The target is an N-terminal E2 ubiquitin-conjugating enzyme from Protostomia.

Target sequence: MCKVIKKRLQKELMSLIKEPPPGVTVDAESVSQNLSQWIVNIDGVEGTLYEGEHFQLSFKFNNRYPFDSPEVVFIGPNIPIHPHIYSNGHICLSILTDDWSPALSVQSVCLSISSMLSSCREKKRPPDNTIYVKTCKKNPKETKWWYHDDSV

Starting minibinder sequence: GEDFLGRLLELLFKTFFNNAEDFFDDFFDDFGDNDDTSDEIKDFIKELKKPFREFMRQLKKGRVDRRKLERRFREFQRKFIRKIQRFLRRMIQ

Here is the predicted structure of the unmutated complex.
């Protein structure tokens, strides 16, 4: 890992530990073991469909971060049921692919995902979930999204 | 819940602008403090903030349809990110 990427990720880690967004907790021990892969806990916001639920995100960084987006998937036993989240943990969110920029951060992604969950009106999987899970690539960054209609 | 979504979106944008300023400061340090480049970055960030400040004013006055809040936010976010992508391509070229 190049010095510039390591310095950027360490700065982001310190910011998340010092001033965590609501319901967002980085697993600092896991990051100290492997700076190129982070585990971040996301709690459902009170008053939303996800109140009282607890989720885990896996962030993987390649050697071109922050110019390349991180690979971000939900992991563990509790993958949220949402029209933009597949049952294998893949996330249909444009900032993770075509709309990434180095001005975004791990914190930005976590806030965007928490916002997406908090705006959900009906818990359901994407309509193509079964086919997607059977045919998708392991790296969701290689998937071209049609970005689902918000009217779901 | 809906008041909390507004606070999340405000935090997201403030974080985004702070990250943008920090990134540009760090990324362009190697070119020295060229006054023309520094002024161009400052102007770019200033123009990014204007539509966001207006959106936040309307949200705080209750003039934004809460049912459309997430869509309006994504529209603003996409526009800002595309402007940054174009700016970076130009500055790196």
């Amino acid at each position: 890992m190049c010095k510039v990427i390591k310095k950027r990720l360490q700065k982001e880690l310190m910011s998340l530990i010092k001033e965590p967004p609501p319901g967002v907790t980085v697993d600092a021990e896991s990051v100290s073991q492997n700076l190129s892969q982070w585990i971040v806990n996301i709690d459902g916001v009170e008053g939303t469909l996800y109140e009282g639920e607890h989720f885990q995100l896996s962030f993987k960084f390649n050697n071109r971060y922050p110019f390349d987006s991180p690979e971000v998937v939900f992991i563990g036993p509790n993958i949220p049921i949402h029209p933009h989240i597949y049952s294998n943990g893949h996330i249909c969110l444009s900032i993770l692919t075509d709309d990434w920029s180095p001005a975004l951060s791990v914190q930005s992604v976590c806030l965007s995902i928490s916002s997406m969950l908090s705006s959900c009106r009906e818990k359901k999987r994407p309509p193509d979930n079964t086919i997607y899970v059977k045919t998708c690539k392991k790296n969701p960054k290689e998937t071209k999204w049609w970005y689902h209609d918000d009217s779901v | 819940g809906e008041d909390f979504l507004g606070r999340l979106l405000e935090l997201l944008f403030k974080t985004f602008f702070n990250n943008a300023e920090d990134f540009f400061d760090d990324f362009f340090d190697d070119f020295g403090d060229n006054d023309d480049t520094s002024d161009e970055i400052k102007d770019f960030i200033k123009e990014l903030k204007k539509p966001f400040r207006e959106f936040m004013r309307q949200l705080k006055k209750g003039r934004v349809d809460r049912r459309k809040l997430e869509r309006r936010f994504r529209e603003f976010q996409r526009k800002f990110i595309r402007k940054i992508q174009r700016f970076l391509r130009r500055m790196i070229q």

Nothing here is measured in a lab: both the structures and the effect of each substitution are computational predictions.

## Step 1: Position 11

What happens when the starting design, the first baseline, changes from L to I at position 11 in helix 1?

Prediction: The modelled interaction gets weaker, and L11 stays. Binder L11 rests against target P21 and L111, whereas isoleucine keeps L111 but trades P21 for P22. Both side chains are hydrophobic and equal in size, so the cost probably comes from shape, since isoleucine branches closer to the backbone.

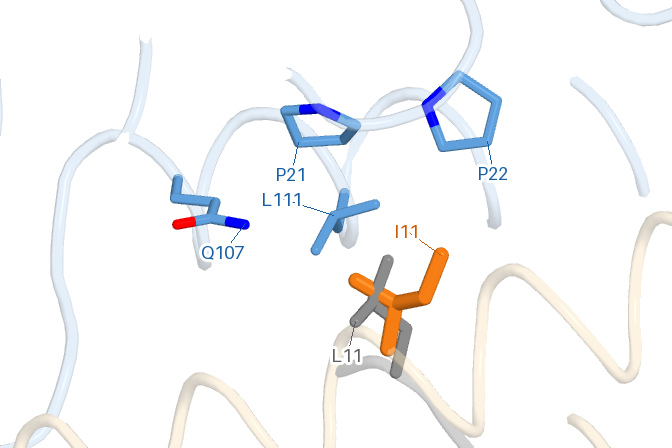
L to I at position 11, with the old side chain in gray, the new one in orange and target P21, P22, Q107 and L111 in blue. Only one of the repeated predictions is pictured each time, with dashes for its possible hydrogen bonds; the description keeps to bonds found in a majority of the models.

## Step 2: Position 16

How does the binder respond to F to W at position 16 in helix 1?

Prediction: The substitution is computed to be strongly unfavorable and is dropped. F16 lies against A103 and L104 in a target loop, while the tryptophan cannot be placed reliably. Its larger ring system may not fit there, though the uncertain structure leaves this a guess.

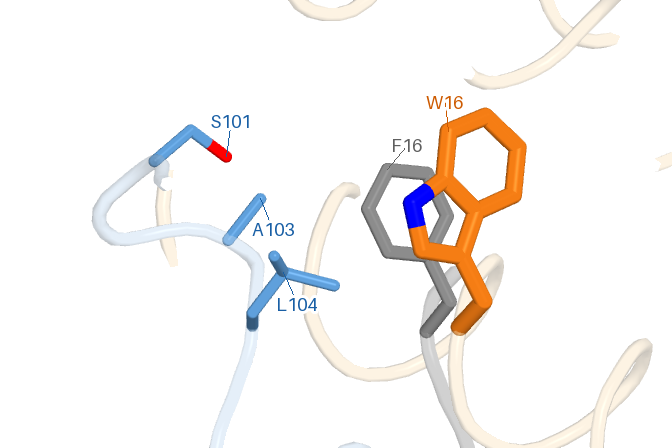
F to W at position 16, with target S101, A103 and L104.

## Step 3: Position 12

What follows from L to Q at position 12 in the binder's helix 1?

Prediction: The modelled interaction gets much stronger, and Q12 enters the baseline. Leucine contacts target S108, L111 and S112, of which glutamine keeps only L111. Nearby, binder L11 gains contact with target P22, and target S108 gains packing from binder T15 and a hydrogen bond from binder N19. Binder L5, F27 and E70 lose their respective contacts with target S115, F67 and S119.

A polar amide may suit this serine-rich surface better than leucine and let the helix settle differently. The benefit seems to extend beyond the residue's own contacts.

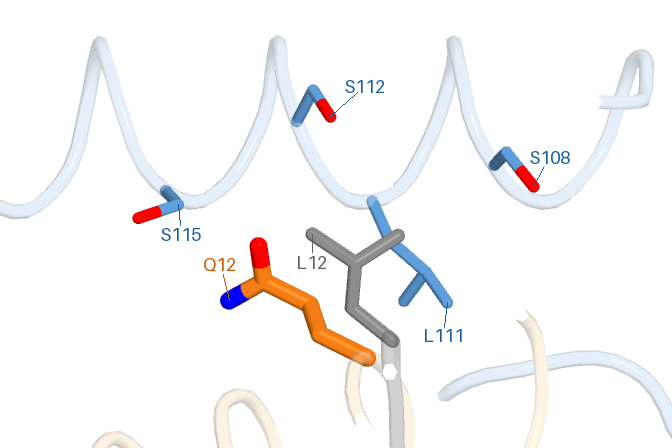
L to Q at position 12, with target S108, L111, S112 and S115.

## Step 4: Position 88

With Q12 in place, what does L to M at position 88 in the binder's helix 3 do?

Prediction: This is computed to be highly unfavorable, so the baseline keeps L88. Leucine sits against target F67 and P102, but methionine only grazes F67. Contacts appear and disappear elsewhere, with binder I81 losing target L104. Compact, branched leucine likely fills this hydrophobic patch better than a flexible chain does.

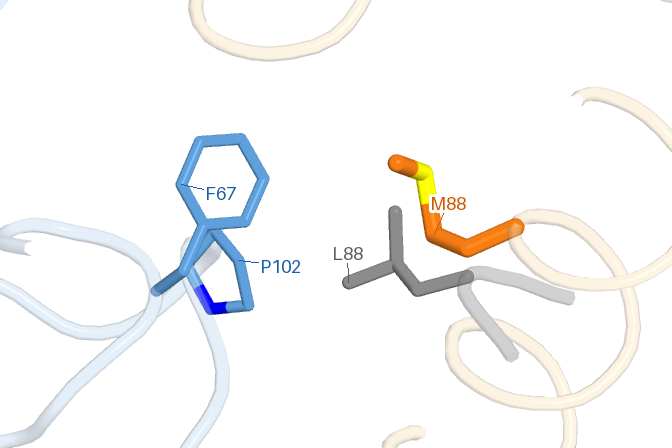
L to M at position 88, with target F67 and P102.

## Step 5: Position 84

How does I to V at position 84, also in helix 3, compare with the baseline?

Prediction: A much weaker modelled interaction results, and I84 is retained. Isoleucine presses against target S101, which valine, a carbon shorter, hardly reaches. Among other shifts, binder L8 loses target S114 and binder E70 loses its hydrogen bond to target S115. The extra carbon may help seat the binder as a whole.

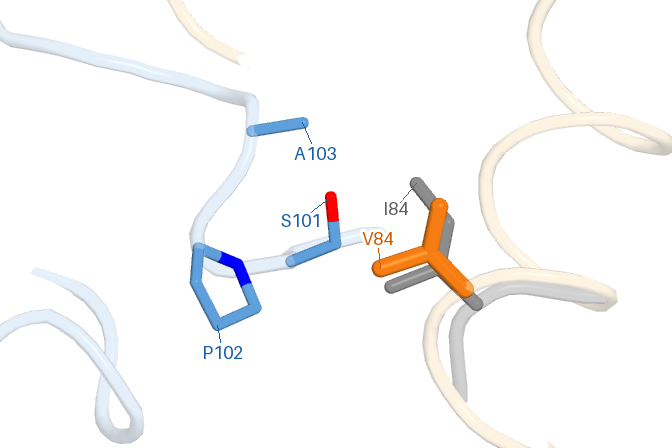
I to V at position 84, with target S101, P102 and A103.

## Step 6: Position 77

What is the effect of Q to H at position 77 in the binder's helix 3?

Prediction: The modelled interaction gets far weaker, and Q77 stays. Both residues merely brush target I95 and L104, so local contacts do not explain the result. The rigid ring may act indirectly: binder F4, L11 and T15 lose contact with target E46, P22 and S108, respectively, although binder Q12 gains a hydrogen bond to target S112.

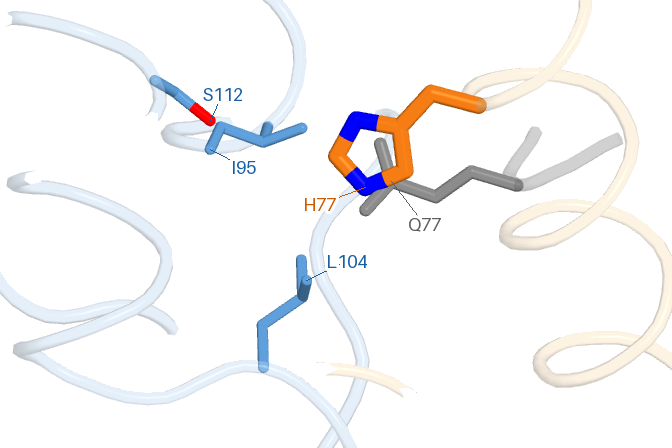
Q to H at position 77, with target I95, L104 and S112.

## Step 7: Position 67

What comes of R to K at position 67 in the binder's helix 3?

Prediction: The substitution is computed to be about neutral, and the baseline keeps R67. Arginine places a positive charge near the positive target R121. Lysine does the same, so any repulsion presumably persists.

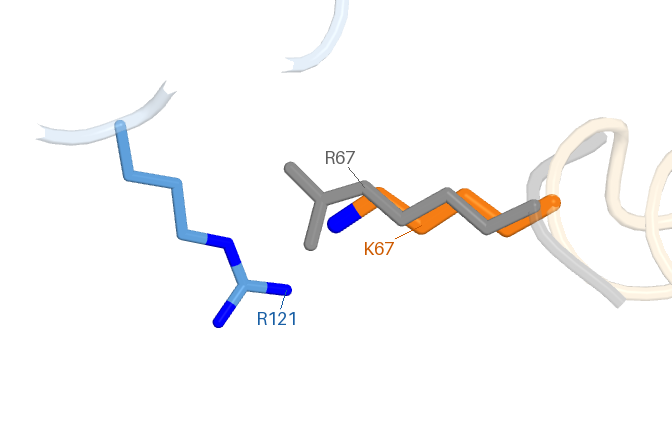
R to K at position 67, with target R121.

## Step 8: Position 7

How does the binder fare with R to K at position 7 in helix 1?

Prediction: The modelled interaction is essentially unchanged, and R7 remains. Either side chain makes only glancing contact with target P22. Exchanging long, positive residues at the edge of the interface probably leaves the target facing much the same surface.

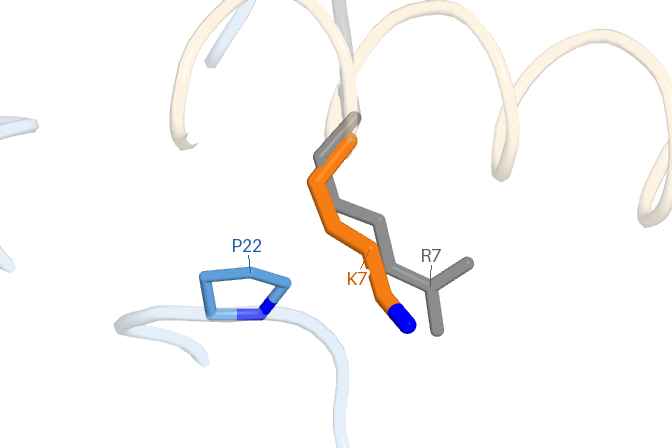
R to K at position 7, with target P22.

## Step 9: Position 8

What happens with L to A at position 8 in the binder's helix 1?

Prediction: Alanine is computed to be strongly unfavorable and is not kept. L8 fits against target S114, whereas alanine only skims target L111 and S115. Other losses include the hydrogen bond from binder T15 to target Q107. A methyl group is probably too small to support the binder against this target helix.

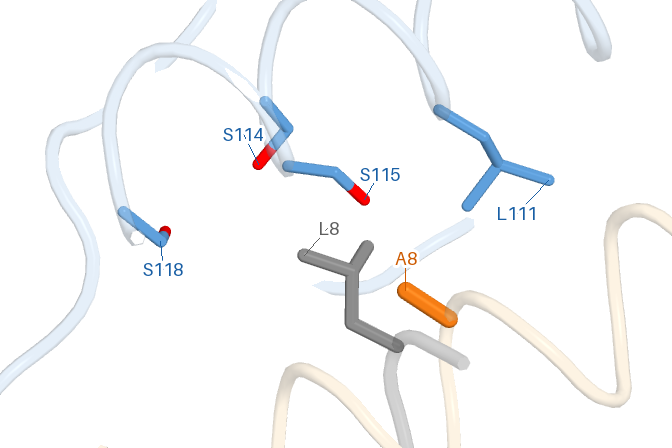
L to A at position 8, with target L111, S114, S115 and S118.

## Step 10: Position 78

What does R to F at position 78 in the binder's helix 3 do?

Prediction: The modelled interaction weakens sharply, so R78 stays. Arginine lies against the negatively charged target D99, which phenylalanine scarcely contacts. An uncharged aromatic ring is likely a poor partner for a carboxylate compared with a long, positive side chain.

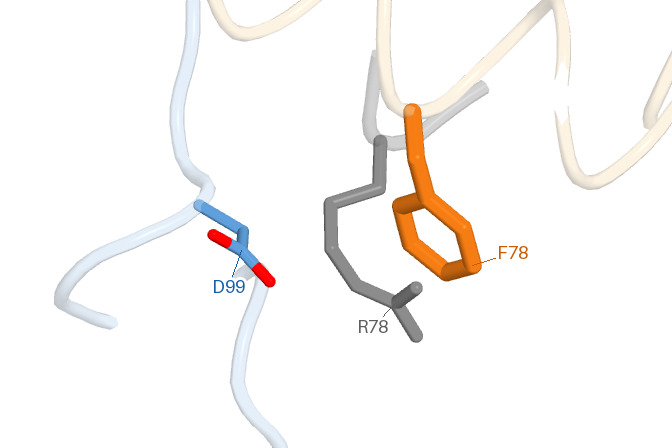
R to F at position 78, with target D99.

## Step 11: Position 20

How does A to S at position 20 in the binder's helix 1 turn out?

Prediction: Little changes in the modelled interaction, and A20 is retained. Both small residues touch target A103 only lightly. The salt bridge to target K11 passes from binder D26 to binder D22, which may be an even trade.

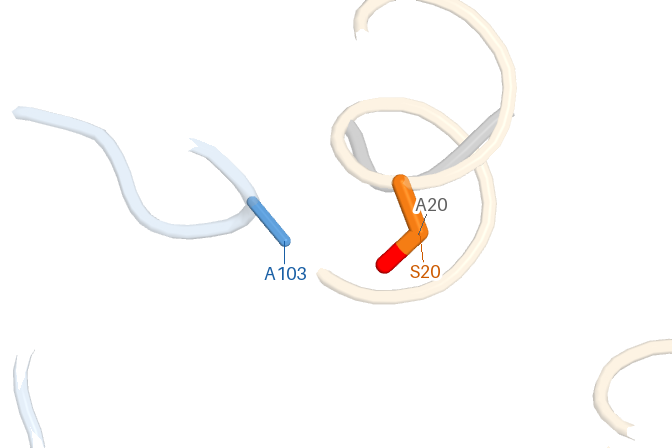
A to S at position 20, with target A103.

## Step 12: Position 15

What follows from T to D at position 15 in the binder's helix 1?

Prediction: The substitution is computed to be very unfavorable, and T15 stays. Threonine hydrogen-bonds to target Q107 and nestles against Q107, S108 and L111. Aspartate keeps that bond and adds another to S108, but loses the packing against Q107. Partly burying a negative charge may cost more than the added hydrogen bond repays.

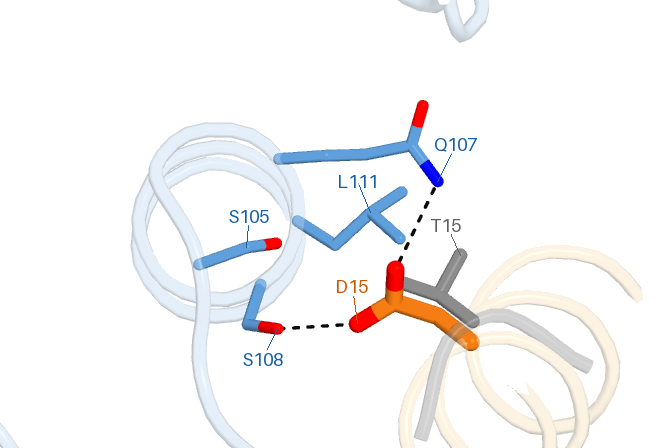
T to D at position 15, with target S105, Q107, S108 and L111.

## Step 13: Position 19

What is the effect of N to T at position 19 in the binder's helix 1?

Prediction: The modelled interaction gets stronger, and T19 joins Q12 in the baseline. Asparagine contacts target A103 and hydrogen-bonds to S105 and S108. Threonine gives up those bonds and lies against both A103 and L104, while binder R74 gains a hydrogen bond to target S112. A closer fit to the loop, perhaps aided by that new bond, appears to outweigh the losses.

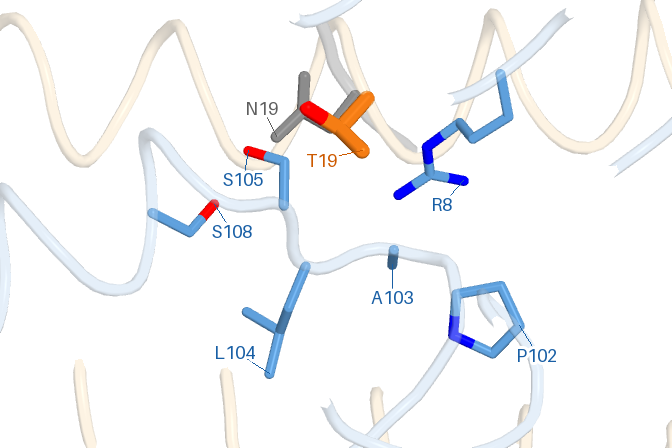
N to T at position 19, with target R8, P102, A103, L104, S105 and S108.

## Step 14: Position 67

How does R to Q at position 67 in the binder's helix 3 compare with this baseline?

Prediction: It is computed to be roughly neutral, so R67 remains. Glutamine removes the like charge near target R121 but finds no lasting partner, and binder R78 and I92 lose contact with target D99 and F67, respectively. Since lysine also makes little difference, the charge here probably matters little.

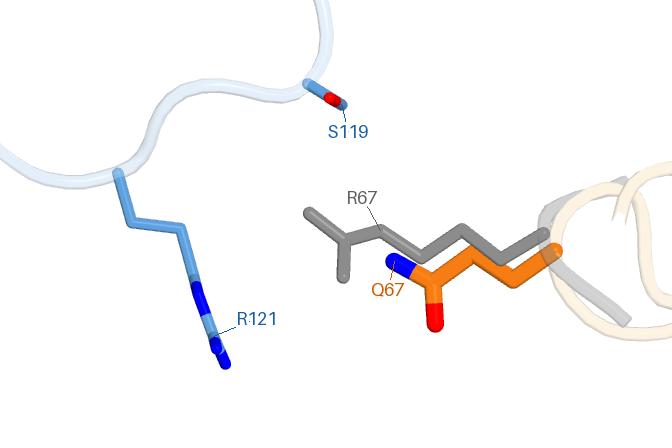
R to Q at position 67, with target S119 and R121.

## Step 15: Position 19

What comes of T to V at position 19 in the binder's helix 1?

Prediction: The modelled interaction gets much weaker, and the baseline keeps T19. Valine still meets target A103 but contacts S105 in place of L104. Binder F23 gains target P66, while binder A20, R74 and I92 lose their respective contacts with target A103, S112 and F67.

Valine resembles threonine with a methyl in place of the hydroxyl. Taken with the asparagine result, this suggests that the site prefers a side chain that is both compact and polar.

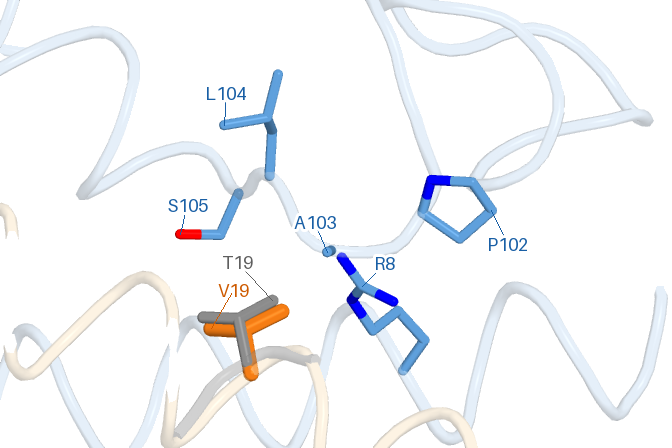
T to V at position 19, with target R8, P102, A103, L104 and S105.

## Step 16: Position 5

How does the binder respond to L to E at position 5 in helix 1?

Prediction: The modelled interaction stays about the same, and L5 is retained. Leucine only grazes target S118, and glutamate has no consistent target contact. Binder R74 loses its hydrogen bond to target S112, and binder R78 its contact with target D99, at no evident cost. Position 5 seems peripheral enough to accept a charge.

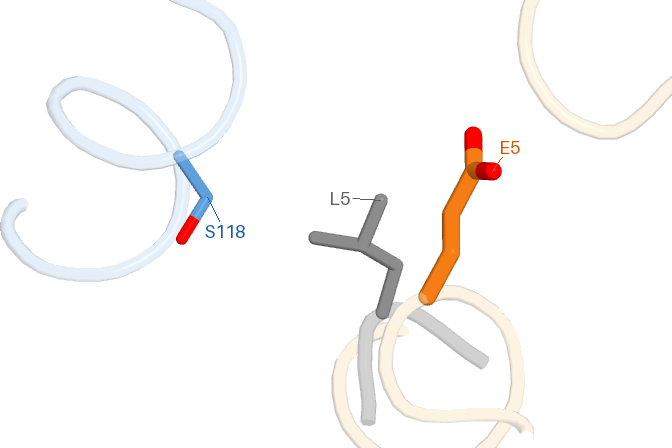
L to E at position 5, with target S118.

## What the predictions favor

The best design carries L to Q at position 12 and N to T at position 19. Its modelled interaction is much stronger than that of the starting design, and its interface is predicted with confidence.

Final sequence: GEDFLGRLLELQFKTFFNTAEDFFDDFFDDFGDNDDTSDEIKDFIKELKKPFREFMRQLKKGRVDRRKLERRFREFQRKFIRKIQRFLRRMIQ

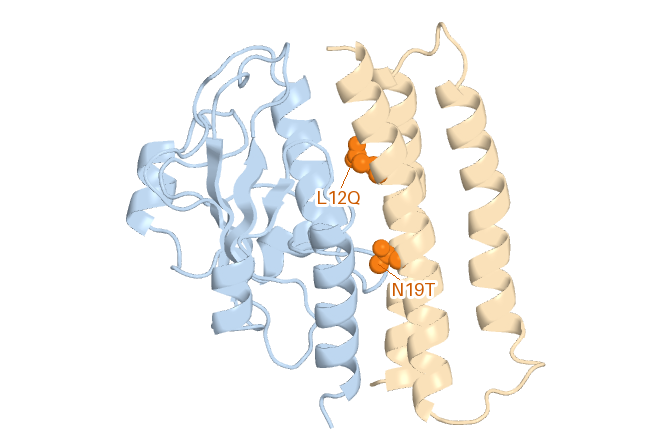
The whole final complex, with the target in pale blue, the binder in pale orange and the changed side chains, Q12 and T19, as orange spheres.

Along the binder's helix 1, the predictions favor well-fitted hydrophobic residues interleaved with uncharged polar ones. Leucine suits position 8, against target S114, and position 11, against target P21 and L111, while phenylalanine suits position 16, against target A103 and L104. Glutamine is preferred at 12 and threonine at 15 and 19, facing the target stretch from A103 to L111. Binder F4 and F23 add packing but are untested.

In helix 3, the predictions favor branched hydrophobic side chains against the target loops: I84 on target S101, and L88 on target F67 and P102. They also favor arginine at 78, beside target D99, and glutamine over histidine at 77. Binder I81, R82 and Q85, also untested, engage the target loop from D98 to L104 through packing, a salt bridge and hydrogen bonds to the backbone, respectively.

The substitutions tried at binder positions 5, 7, 20 and 67 make little computed difference. The predictions argue against shrinking positions 8 or 84, enlarging 16, reshaping the leucines at 11 or 88, placing a negative charge at 15, or replacing T19 or R78 with a nonpolar residue.